User: The target is an HhH-GPD domain-containing protein from a Candidatus Woesearchaeota archaeon, and the binder is a nanobody.

Target sequence: MSLLNSIYDVLLRSFGSQGWWPILSRAGQRGFDSKGYHKGAYDCLDEDDLFEVCIGAILTQNTSWKNVERALAVLRDEGLLSIERIASASESDIGRAIRSAGYYNQKAKKLKAFARSVLDEYGSLSSLFSSKNAREFLLSIWGIGPETADSMLLYAGGWPVFVVDAYTKRICSRLGICSSKASYDELQSMFHSAIERRPSIYNEYHALLVRLAKSYCVKGVPDCKSCPLSDVCSFNRSKH

Starting nanobody: EVQLVESGGGLVQAGGSLRLSCVASGIDIEDYPVAWYRQPPGNERDWVATISEFRKLYADSVKGRFTVSRDNAKNTLYLQMNSLEPEDTATYYCWDMLLDIWGQGTLVTVSS

What does the site look like?

Advisor: It combines helices and loops. The target's stretch from S126 to K132 offers serines, a phenylalanine and a lysine, while Y155 to V161 is largely nonpolar. E196 to S200 adds charged groups, and Y42, D43, L45 and L50 complete the site. Numbering runs sequentially along each chain, with no antibody scheme. Every structure and outcome here comes from a computer prediction, with no laboratory measurement behind it.

User: With the starting nanobody as the reference, what does L57H do in CDR2?

Advisor: It is predicted to be strongly deleterious. L57 rests against the target's S126, whereas the histidine variant cannot be placed on the target with confidence. A polar ring may be a poor substitute for a hydrophobic side chain here.

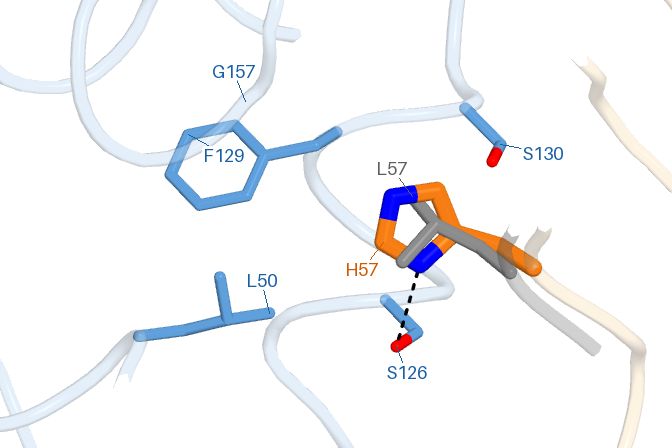
L57H is shown with the old side chain in gray, the new one in orange, and target residues L50, S126, F129, S130 and G157 in blue. The close-ups each come from a single predicted structure, whose polar contacts are dashed; the description keeps to bonds found in a majority of the models.

User: What about W95H in CDR3?

Advisor: That mutation is predicted to be neutral, so the reference stays. W95 lies against the target's K132, and histidine has no consistent partner. This particular contact therefore seems dispensable.

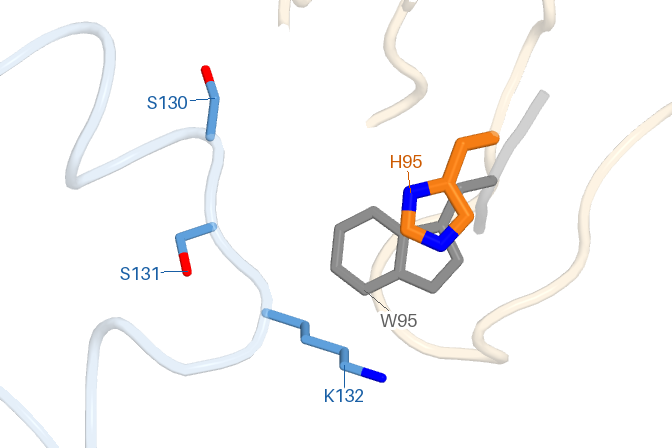
W95H is shown beside target residues S130, S131 and K132.

User: How does P33S fare in CDR1?

Advisor: It scores below the reference. P33 sits against the target's P160, while serine only grazes G158 and P160. A backbone hydrogen bond appears between the binder's F54 and the target's D43, but apparently does not make up for the loss of proline's nonpolar packing.

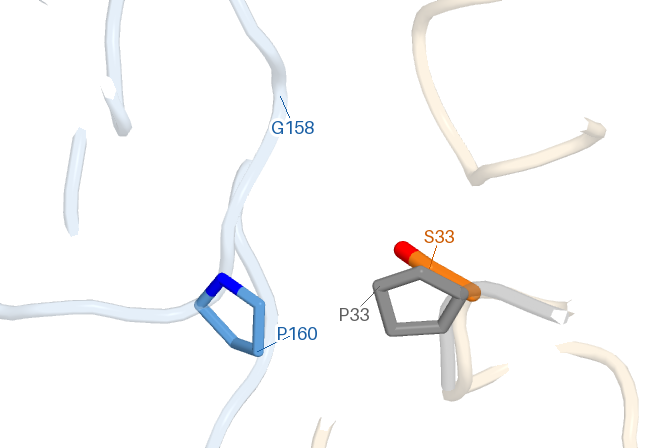
P33S appears with the target's G158 and P160.

User: And W95P?

Advisor: This variant underperforms badly in silico. The tryptophan that meets the target's K132 is gone, and no reliable complex emerges. Since histidine loses that contact harmlessly, the likelier cause is proline itself, which restricts the backbone and could distort the base of CDR3.

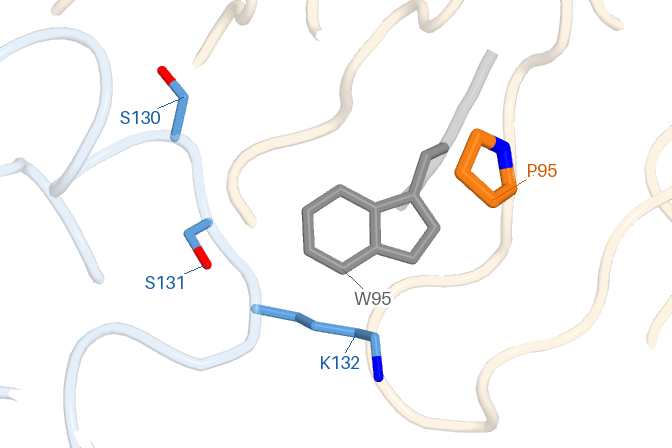
Target residues S130, S131 and K132 are drawn around W95P.

User: What happens with S52H in CDR2?

Advisor: The variant is much less likely to bind, by the model. S52 just brushes the target's G158, and with histidine the nanobody's placement becomes uncertain. There may be too little room for a ring so near the target's backbone.

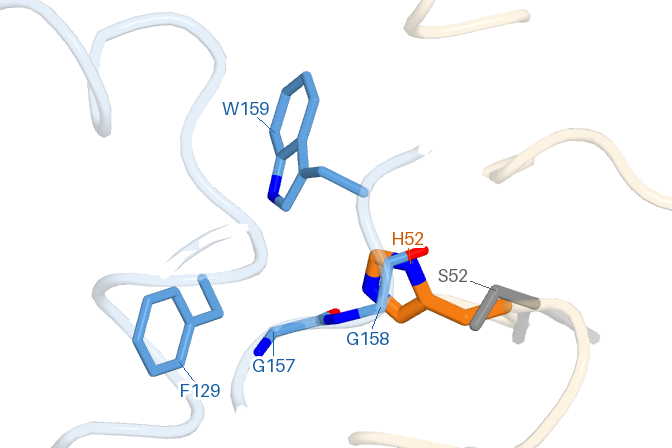
S52H is shown near the target's F129, G157, G158 and W159.

User: How about D100N in CDR3?

Advisor: It is predicted to be deleterious. Both side chains make only glancing contact with the target's K132, and the binder's L98 gains packing against the target's P160. The contacts do not explain the drop, though removing a negative charge near lysine plausibly costs some attraction.

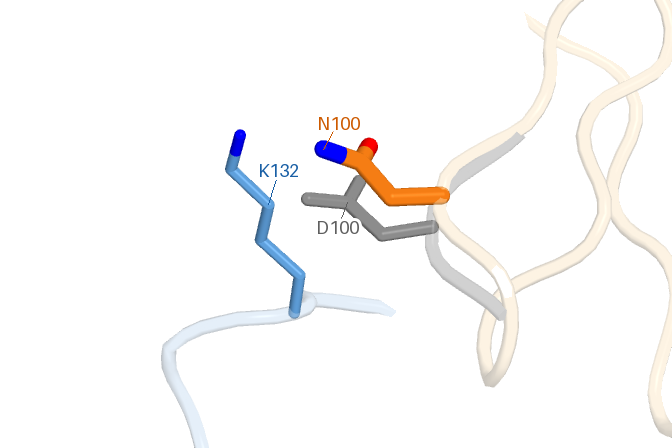
D100N is drawn with the target's K132.

User: And D100E at the same position?

Advisor: It scores far below the reference. Aspartate sits at the edge of contact with the target's K132, while glutamate yields no trustworthy arrangement of the two proteins. The charge is unchanged, which suggests that side-chain length matters too.

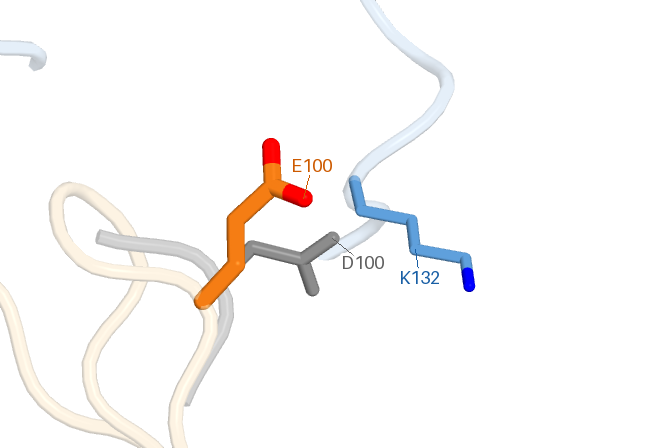
The target's K132 is shown alongside D100E.

User: What does L57F do?

Advisor: It is predicted to be beneficial, and this variant becomes the reference. Where leucine meets only the target's S126, phenylalanine also reaches L50, F129 and G157. The larger nonpolar ring appears to fill a hydrophobic patch, which would also fit the poor result for the more polar histidine.

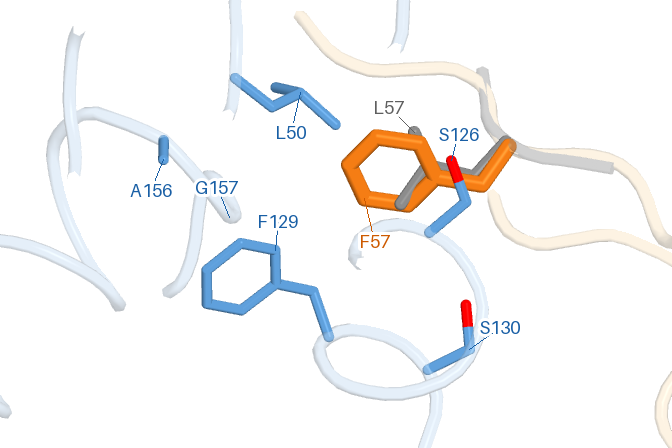
L57F is shown among target residues L50, S126, F129, S130, A156 and G157.

User: From there, what about F57M?

Advisor: Methionine underperforms in silico, so F57 stays. It touches the same target residues, L50, S126, F129 and G157, so the contacts alone give no reason. A flexible chain may fill that space less snugly than a rigid ring.

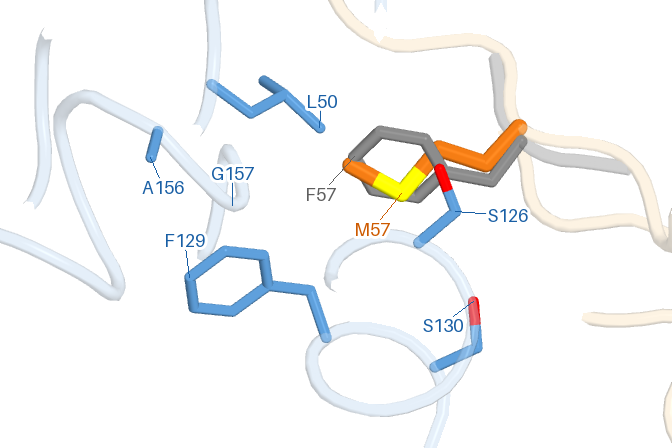
F57M appears with target residues including L50, S126, F129 and G157.

User: How does E53Y in CDR2 compare?

Advisor: It falls far below the reference in the predictions. E53 forms a salt bridge with the target's R198 and hydrogen bonds with both the backbone and side chain of S200. Tyrosine keeps the packing against P199 and S200 but loses all those polar interactions, which probably accounts for the decline.

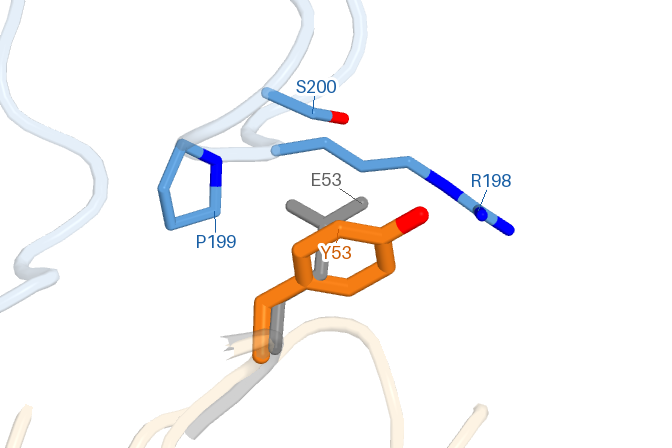
E53Y is drawn beside the target's R198, P199 and S200.

User: What is the prediction for D100Y?

Advisor: It is predicted to be strongly deleterious. In the current reference, D100 forms a salt bridge with the target's K132, and tyrosine merely leans on that lysine. Together with the asparagine and glutamate variants, this points to a need for a side chain that is both short and acidic.

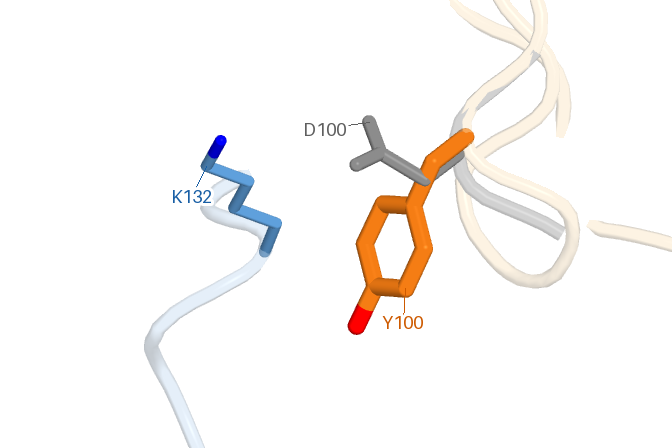
D100Y is shown next to the target's K132.

User: And D31Y in CDR1?

Advisor: This variant outperforms the reference in silico and replaces it. D31 touches the target's R198 but also lies near the negatively charged E196. Tyrosine keeps the packing against R198 and adds a hydrogen bond to it. Relief of charge repulsion and the new bond may both contribute.

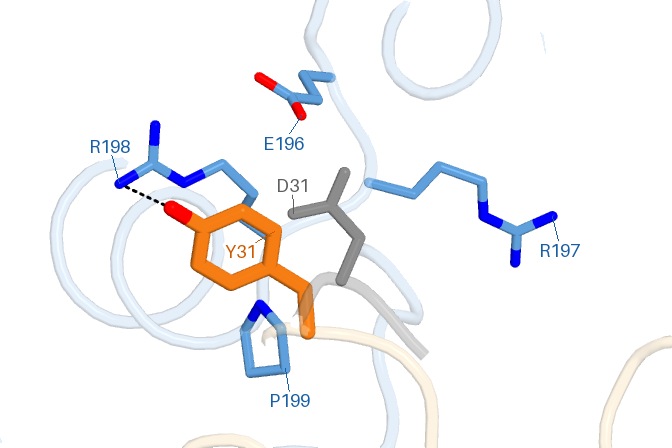
D31Y appears with target residues E196, R197, R198 and P199.

User: What does M97L do in CDR3?

Advisor: It makes the nanobody more likely to bind, by the model, and joins L57F and D31Y in the reference. Methionine contacts the target's S130 and W159, and leucine adds S131 and K132. Elsewhere, the binder's P33 and L98 now meet the target's W159, and the binder's Y31 reaches the target's P199. The branched side chain may let the surrounding loops settle closer.

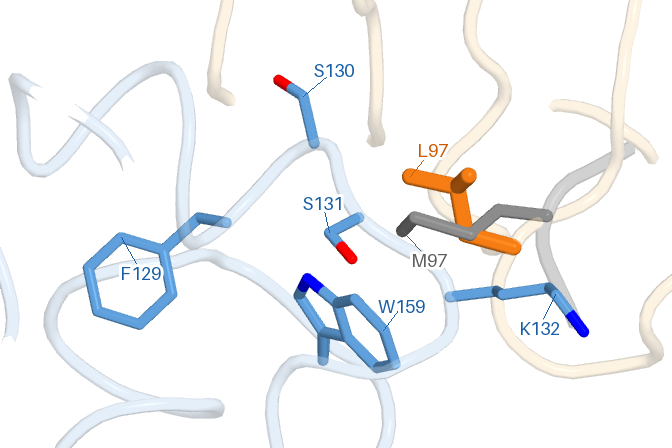
M97L is shown with the target's F129, S130, S131, K132 and W159.

User: How about F54L in CDR2?

Advisor: It scores below the reference. Leucine keeps phenylalanine's contacts with the target's Y42, P199 and S200. However, the binder's Y31 loses its contact with P199, and its R55 loses a hydrogen bond to the backbone of Y42. The binder's E53 regains a salt bridge with the target's R198, absent from the current reference, but that is apparently not enough. The aromatic ring may help hold neighboring contacts in place.

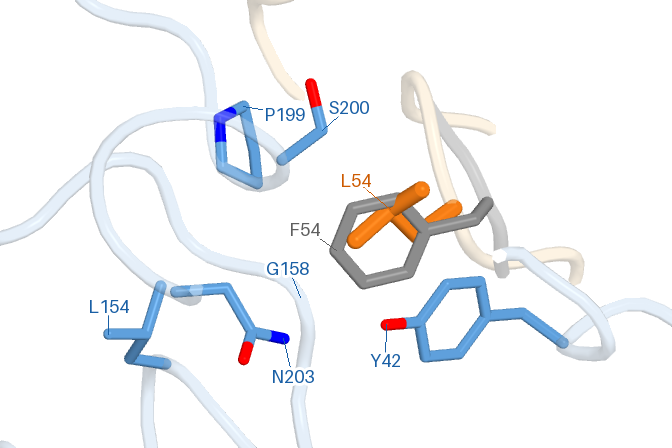
F54L is drawn among target residues including Y42, P199 and S200.

User: And F54Y?

Advisor: The change is predicted to be neutral, and F54 is retained. Tyrosine still lies against the target's Y42 and S200, though no longer P199. Set beside the leucine result, this suggests that the aromatic ring matters and an added hydroxyl is tolerated.

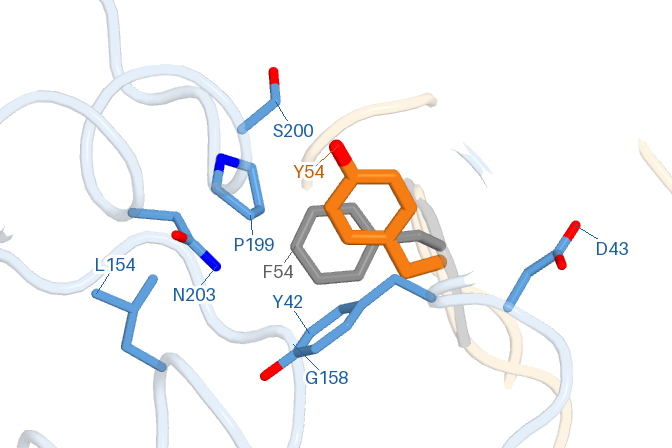
F54Y appears with target residues including Y42, D43, P199 and S200.

User: What happens with L97Y?

Advisor: It underperforms by a wide margin in silico. Tyrosine keeps the target's W159 and picks up P160, but gives up S130, S131 and K132. The binder's Y31 and L98 also lose their respective contacts with the target's P199 and W159. An unfavorable pairing of the binder's D28 with the target's E196 disappears without rescuing the variant. The bulky ring probably shifts the way the loops sit.

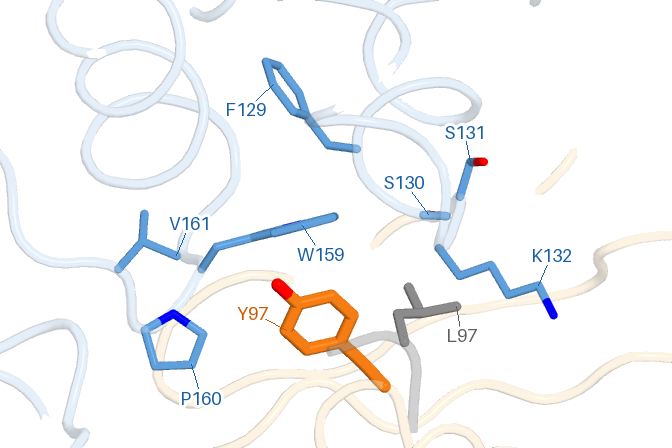
L97Y is shown with target residues including S130, S131, K132, W159 and P160.

User: Which design comes out best overall?

Advisor: The variant carrying D31Y+L57F+M97L scores far above the starting nanobody, and its interface is predicted with confidence.

Final nanobody: EVQLVESGGGLVQAGGSLRLSCVASGIDIEYYPVAWYRQPPGNERDWVATISEFRKFYADSVKGRFTVSRDNAKNTLYLQMNSLEPEDTATYYCWDLLLDIWGQGTLVTVSS

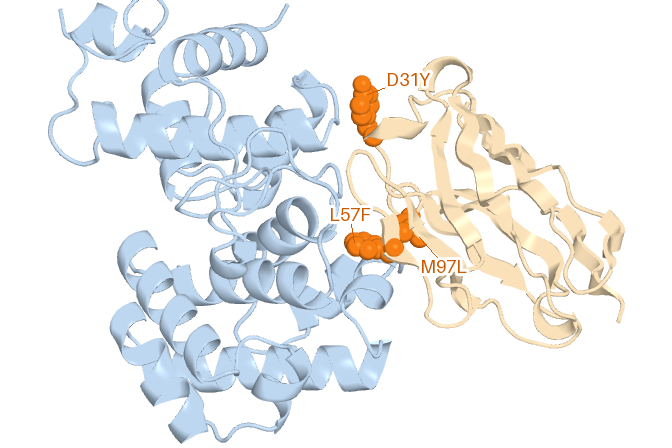
The whole final complex is shown with the target in pale blue, the binder in pale orange, and the side chains of D31Y+L57F+M97L as orange spheres.

User: So what does this target want from a binder?

Advisor: The predictions favor hydrophobic side chains of well-matched size. These are phenylalanine at binder position 57 against the target's L50 and S126, leucine at 97 between S130 to K132 and W159, proline at 33 against P160, and an aromatic ring at 54 beside Y42.

Around these, they favor tyrosine at binder position 31 for the target's R198, glutamate at 53 for hydrogen bonds to S200, and aspartate at 100 for K132. The binder's Y37, W47 and T50 hydrogen bond to the target's S130, and its R55 to the target's backbone, although no variant tests their importance. Binder position 95 accepts either tryptophan or histidine.

The predictions most strongly disfavor histidine at binder positions 52 and 57, proline at 95, tyrosine at 53, 97 and 100, and even the conservative step to glutamate at 100. Serine at 33, leucine at 54, methionine at 57 and asparagine at 100 carry smaller but clear predicted costs.